User: How does a nanobody grip a surface where aromatic and aliphatic side chains, which favor burial, lie among glutamates, which need water or a polar partner? The target is a gamma-glutamylcyclotransferase family protein from an unclassified Spirochaetota bacterium.

Target: MLLFVYGSLMKHAPNHYVIAQQAKFVAQGTIRAVLYDLGIGFPGAIEDKNAEGVYGEVYELPDSELEGLDQFEGCDPVDKANSLYYRKITEVTTFKKETLKAWVYFLVPSRLKTFTSEKITGGRWQ

Starting nanobody: QVQLVESGGGLVQAGGSLRLACIASGRDDSVRGMAWFRQAPGKEREFVAAIMIKTGRLYYGESVKGRFTISRDNAKNTVYLQMNRLKPEDTAVYFCAAHILYIDDKDGLVREEFWGQGTQVTVSS

The two are predicted to dock like this:
Amino acid sequence: MLLFVYGSLMKHAPNHYVIAQQAKFVAQGTIRAVLYDLGIGFPGAIEDKNAEGVYGEVYELPDSELEGLDQFEGCDPVDKANSLYYRKITEVTTFKKETLKAWVYFLVPSRLKTFTSEKITGGRWQ
Amino acid sequence: QVQLVESGGGLVQAGGSLRLACIASGRDDSVRGMAWFRQAPGKEREFVAAIMIKTGRLYYGESVKGRFTISRDNAKNTVYLQMNRLKPEDTAVYFCAAHILYIDDKDGLVREEFWGQGTQVTVSS
């Protein structure tokens, strides 16, 4: 499966080790979303088809890694009400102008109000 | 809040061994993973090792594979880093980090990450 990461799992981010042993880098690109700093050391992206985009990295991983990622991100794929993030197959536009479909962990929109959050202009996490 | 306290750092000769400990207190039953990172002067922070508490899955940085071992004492909510065959390049401040998941009555499932203050390891030639 392909995974798009835009926060703490990125190559130079603190939690990249969660995917590093199994991940094969595919591309850099963007998704259509608005990026927020949640004020707690990691970001959340909210889907928005009209947004300028969120920068991230696409990795290939074994399908078996998806359950562990769900637990790490606080995602219950059958119970959004008890989730911090939900995942969705999303179109990624690469820097070479190619289109990929990858899993993306989006912040559950109702969770945004529970943080002292700020929009990140330019859509790039540190 | 979770508080992390590192211990076991010190001065050791090349080829020697040290054992670091990280004790999590506070909301320690919510800890889902613990990791070690290190930072040498003038260098970026480097991943060393991690353990996922639920699965027992272990992770190692390439520079420490085969020399370092991460383990956990289930009874004490303590994670250890056994460092063998130490090299001068292993000299750094070693930081413990914890990945926390818990249910908040107001917010549902919450994810947080905490860092310790670090412990100095110095390997002399």

Reply: It has to cover nonpolar surface without stranding charges. Every structure and binding effect discussed here is computed, not measured. Numbering runs sequentially along each chain, without an antibody scheme. Mutations go into the working design, the best so far, which is initially the starting nanobody, with no reliable placement on the target.

User: What do Met52→Leu in CDR2 and Leu109→Pro in CDR3 do?

Reply: They leave the score essentially unchanged. Neither this design nor the starting one settles convincingly on the target, so there are no contacts to compare. The starting nanobody remains the working design.

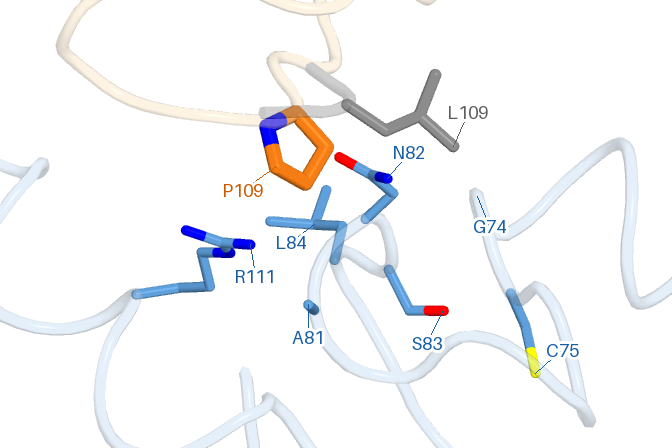
Leu109→Pro near target Ser83, Leu84 and Arg111, with the old side chain gray, the new one orange and target residues blue. Here and below, any dashes link polar atoms that lie close in one sampled model; only those that persist from model to model count as bonds in the text.

User: And Arg57→Leu in CDR2 with Asp107→Ile in CDR3?

Reply: This design is inferior by the score and is set aside. Both mutations exchange a charge for a hydrophobic side chain, but with placement uncertain before and after, contacts cannot explain the decline.

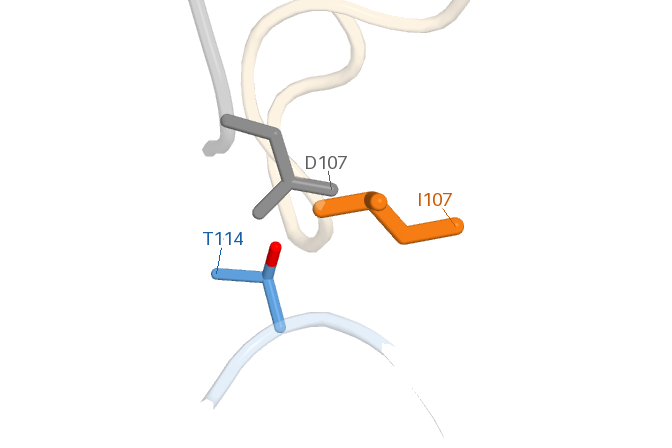
Asp107→Ile beside target Thr114.

User: What about Arg32→Asn in CDR1 with Arg57→Lys?

Reply: The pair is predicted to strengthen binding, and this becomes the working design. The nanobody now has a defined placement: its Lys57 forms a salt bridge with target Glu65, while its Asn32 grazes target Gln71 and Phe72. Lysine suits that acidic helix, although arginine is positive too, and either mutation could be responsible.

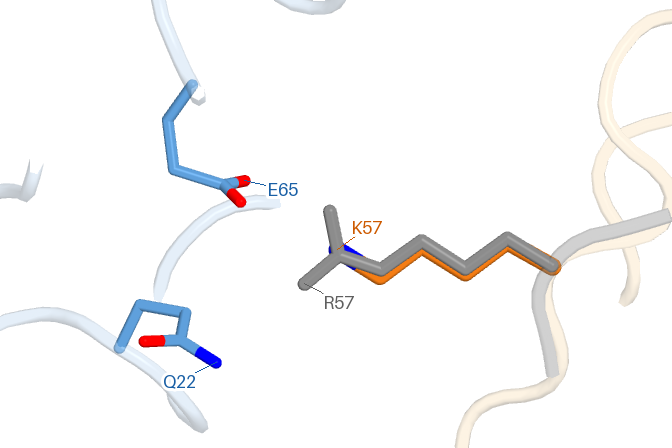
Arg57→Lys with target Gln22 and Glu65.

User: How do Arg111→Tyr and Glu112→Leu in the binder's CDR3 fare?

Reply: They are predicted to weaken binding greatly and are dropped. In the working design, binder Arg111 lies against target Phe42 and Leu84 and pairs with target Glu73, whereas binder Glu112 has no lasting contact. The mutant cannot be placed reliably. Losing the salt bridge is a plausible cause, though not an isolated one.

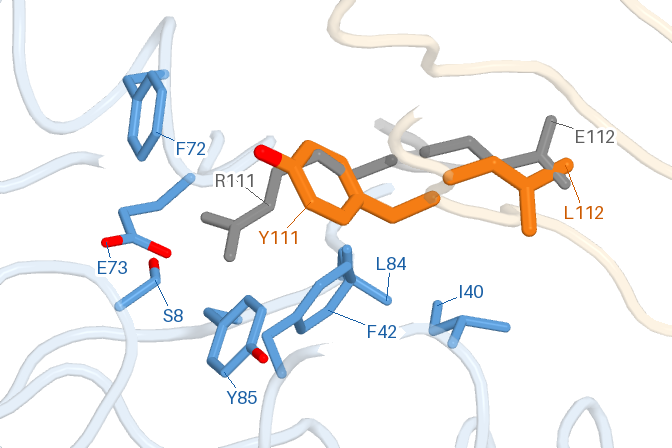
Arg111→Tyr and Glu112→Leu near target Phe42, Glu73 and Leu84.

User: What does His99→Trp in CDR3 do alone?

Reply: It is far inferior by the score, so histidine stays. Binder His99 rests against target Phe72 and hydrogen-bonds to its backbone. With tryptophan, no dependable arrangement emerges, suggesting that the larger ring cannot reproduce this close fit.

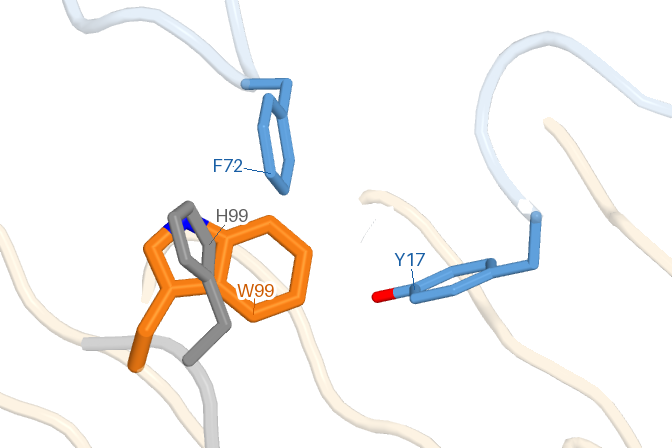
His99→Trp beside target Tyr17 and Phe72.

User: And Asn32→Thr with Glu113→Gln in CDR3?

Reply: Predicted binding is about the same, and the working design stands. Binder Thr32 gives up asparagine's faint contacts. Binder Gln113 keeps glutamate's hydrogen bond to target Asn15 and adds packing against target Phe42, while binder Trp115 reaches target Pro14. Additional contacts need not improve a design.

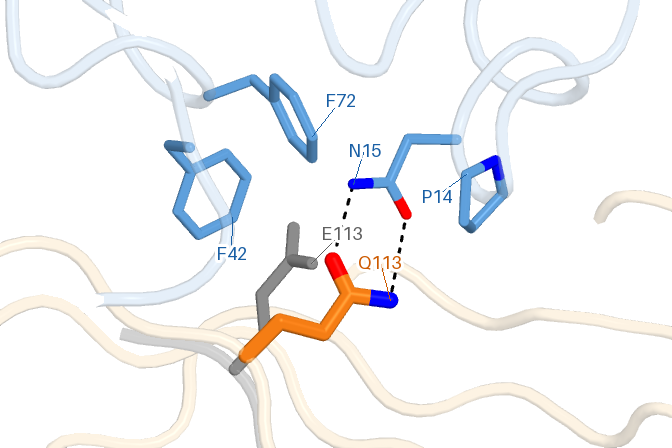
Glu113→Gln among target Pro14, Asn15 and Phe42.

User: What happens with His99→Arg?

Reply: Binding is predicted to weaken, and histidine is again retained. Its packing and hydrogen bond at target Phe72 give way to an uncertain placement. Since both arginine and tryptophan do worse, this position seems to prefer a compact polar ring.

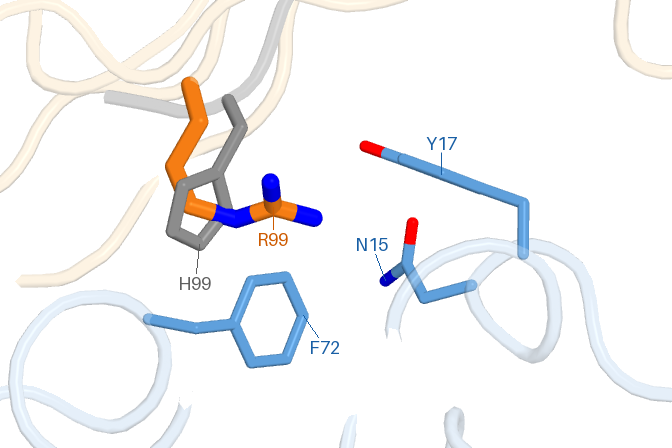
His99→Arg near target Asn15, Tyr17 and Phe72.

User: How about Tyr59→Thr in CDR2 with Asp107→Tyr?

Reply: The result is inferior by the score and is not kept. Binder Tyr59 covers target Tyr17 and Val18, and binder Asp107 touches target Thr114 while its backbone hydrogen-bonds to the target's own Arg111. The mutant has no trustworthy placement. Threonine may be too short to replace the ring, but the other mutation could also contribute.

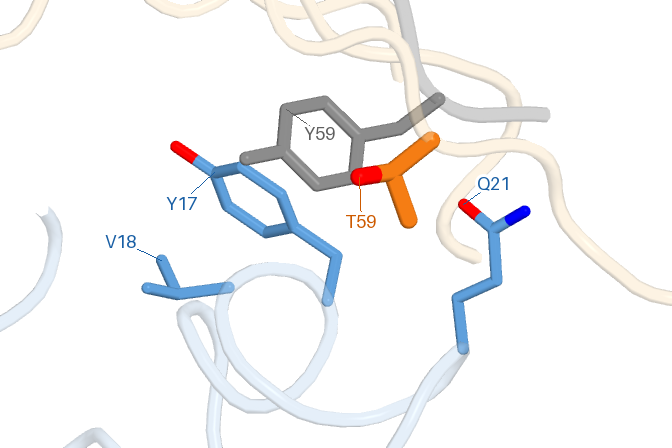
Tyr59→Thr with target Tyr17, Val18 and Gln21.

User: What comes of Met52→Leu with Thr55→Leu, both in CDR2?

Reply: This design is superior by the score and becomes the working design. Binder residue 52 keeps target Phe72 and trades target Tyr17 for Gly68. Where binder Thr55 only brushes target Gln71, Leu55 lies against target Glu67 and Gln71 and makes a backbone hydrogen bond to the latter. Such polar side chains have carbon stems that leucine can cover, which may outweigh the loss of backbone hydrogen bonds from binder Asp107 and Leu109 to target Arg111.

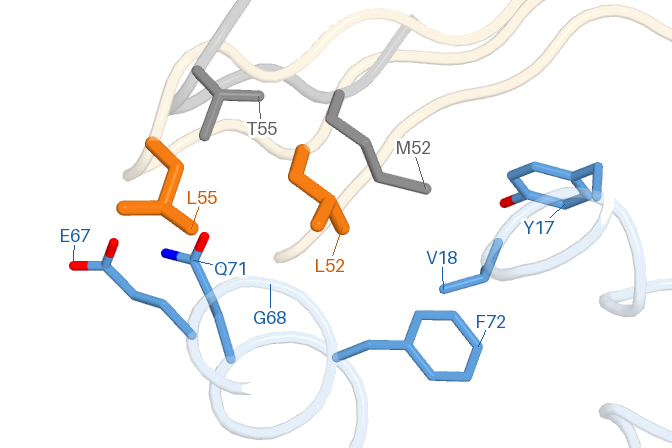
Met52→Leu and Thr55→Leu along target Glu67, Gly68, Gln71 and Phe72.

User: And Leu101→Phe with Arg111→Tyr in the binder's CDR3?

Reply: They are predicted to weaken binding sharply, and neither is adopted. Binder Leu101 only skims target Gln71, Gly74 and Leu84, while binder Arg111 supplies packing and the salt bridge to target Glu73. Placement becomes unreliable, as in the earlier Arg111→Tyr design, which casts suspicion on that shared mutation.

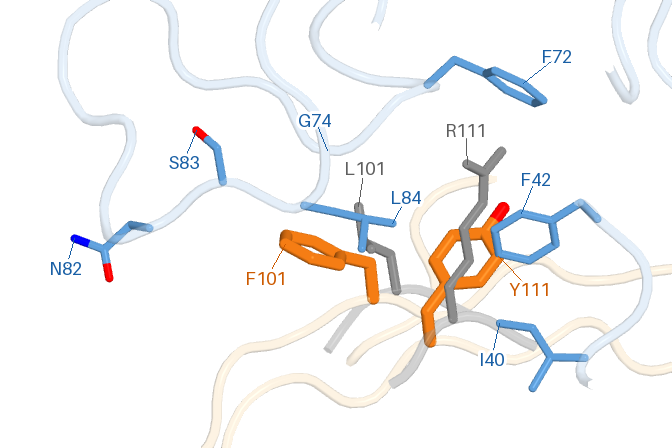
Arg111→Tyr and Leu101→Phe near target Phe42, Phe72 and Leu84.

User: What does Gly33→Asp in CDR1 do?

Reply: It is far superior by the score and joins the working design. Binder Gly33 has no persistent contact, but Asp33 sits against target Phe72. Binder Asn32 gains a backbone hydrogen bond to target Gln71 and binder His99 reaches target Phe42, although binder Glu113 loses its bond to target Asn15. No new salt bridge appears, so aspartate may help by filling space and steadying a loop that glycine leaves flexible.

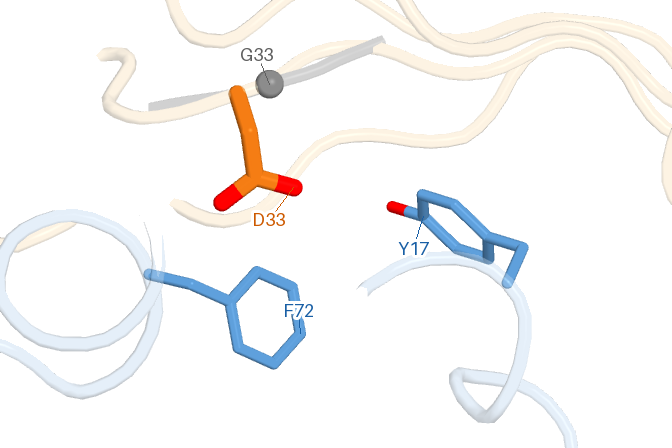
Gly33→Asp beside target Tyr17 and Phe72.

User: How does the binder fare with Asn32→Leu and Arg111→Leu?

Reply: It is far inferior by the score, so both are discarded. Binder Leu32 lacks asparagine's hydrogen bonds to target Gln71. Binder Leu111 still meets target Phe42 and Leu84 and adds Ile40, but loses arginine's bonds to target Glu73 and the Phe72 backbone. Binder Leu52 and His99 also slip off Phe72. Hydrophobic packing apparently cannot replace these polar links.

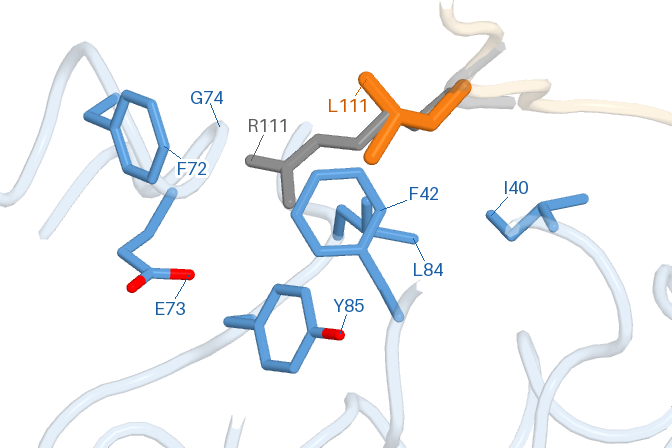
Arg111→Leu among target Ile40, Phe42, Glu73 and Leu84.

User: What about Leu55→Tyr with Tyr59→Lys?

Reply: Binding is predicted to weaken greatly, and the working design is unchanged. Binder Leu55's fit against target Glu67 and Gln71, and binder Tyr59's against target Tyr17 and Val18, give way to an unresolved placement. Lysine may suit the latter patch poorly, or tyrosine may crowd the former.

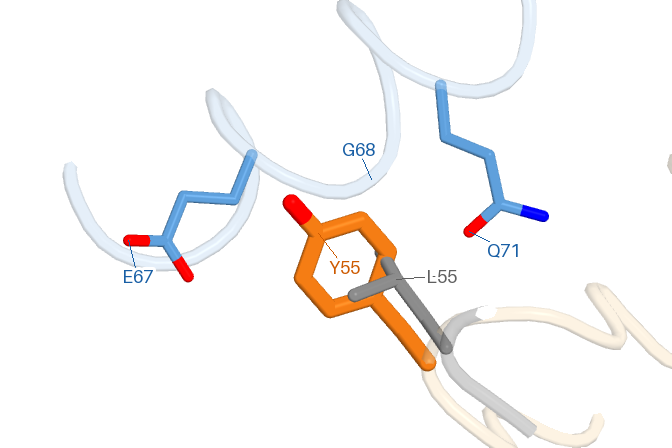
Leu55→Tyr beside target Glu67, Gly68 and Gln71.

User: And Leu55→Gly with Lys57→His?

Reply: This pair is inferior by the score and is left out. Binder Gly55 keeps the backbone hydrogen bond to target Gln71 but has no side chain to pack. Binder His57 touches target Glu67 and Gly68 instead of pairing with Glu65, consistent with histidine being mostly neutral. Binder Asn32 also loses its backbone bond to target Gln71, and binder Leu52 leaves target Phe72.

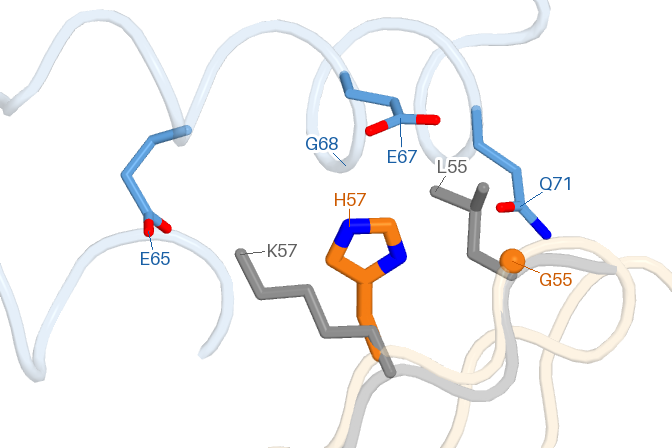
Leu55→Gly and Lys57→His with target Glu65, Glu67, Gly68 and Gln71.

User: What do Asp107→Gly and Leu109→Tyr do?

Reply: Together they are predicted to strengthen binding and are carried forward. Binder Asp107 by now only grazes target Arg111 and Thr114, whereas Gly107 restores the backbone hydrogen bond to that arginine. Binder Tyr109 keeps leucine's partners, target Ser83, Leu84 and Arg111, and binder Ile103 gains contact with target Asn82. Glycine may let the loop settle while tyrosine offers a broader face, but their effects are not separated.

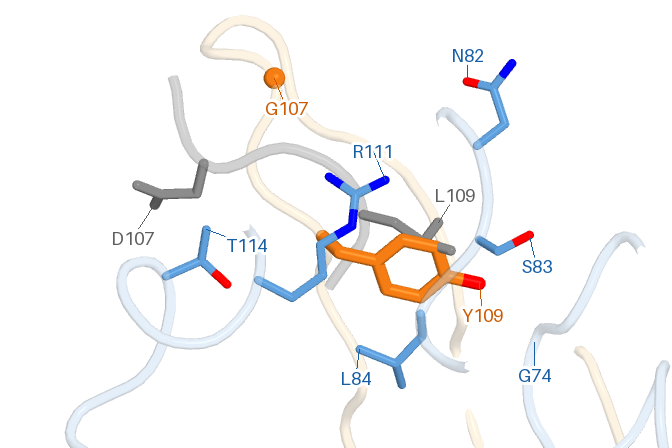
Leu109→Tyr and Asp107→Gly near target Asn82, Ser83, Leu84 and Arg111.

User: Which design is best overall?

Reply: That one, which is far superior to the start by the score and has a confidently predicted interface. It carries Arg32→Asn, Gly33→Asp, Met52→Leu, Thr55→Leu, Arg57→Lys, Asp107→Gly and Leu109→Tyr.

Final nanobody: QVQLVESGGGLVQAGGSLRLACIASGRDDSVNDMAWFRQAPGKEREFVAAILIKLGKLYYGESVKGRFTISRDNAKNTVYLQMNRLKPEDTAVYFCAAHILYIDDKGGYVREEFWGQGTQVTVSS

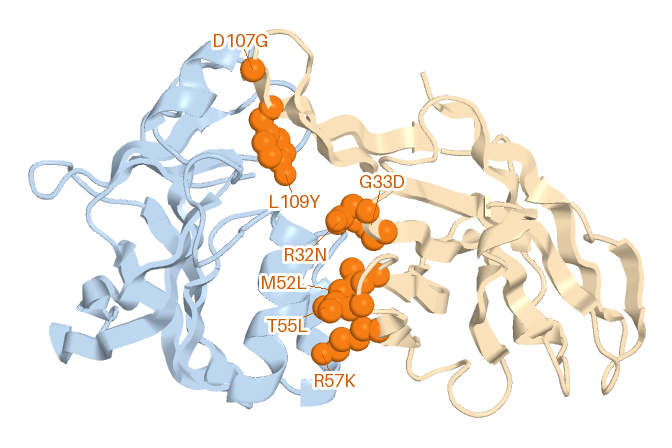
The final complex, with the target pale blue, the binder pale orange and side chains that differ from the start as orange spheres.

User: What does this target want from a binder?

Reply: The predictions favor close packing around its aromatic residues, flanked by positive charges. Binder Asp33, Leu52 and His99 surround target Phe72, with Asp33 the only individually isolated gain. Target Tyr17 is covered by binder Ala50 and Tyr59 and framework Phe37 and Phe47. Binder Lys57 and Arg111 pair with target Glu65 and Glu73, respectively.

They also favor a hydrogen-bonding Asn32 and an aliphatic Leu55 on the binder beside target Gln71, and a flexible Gly107 with an aromatic Tyr109 beside target Arg111. They disfavor larger side chains at binder position 99 and, on evidence from paired mutations, removing the binder's charges at 57 or 111, its ring at 59, or its leucine at 55.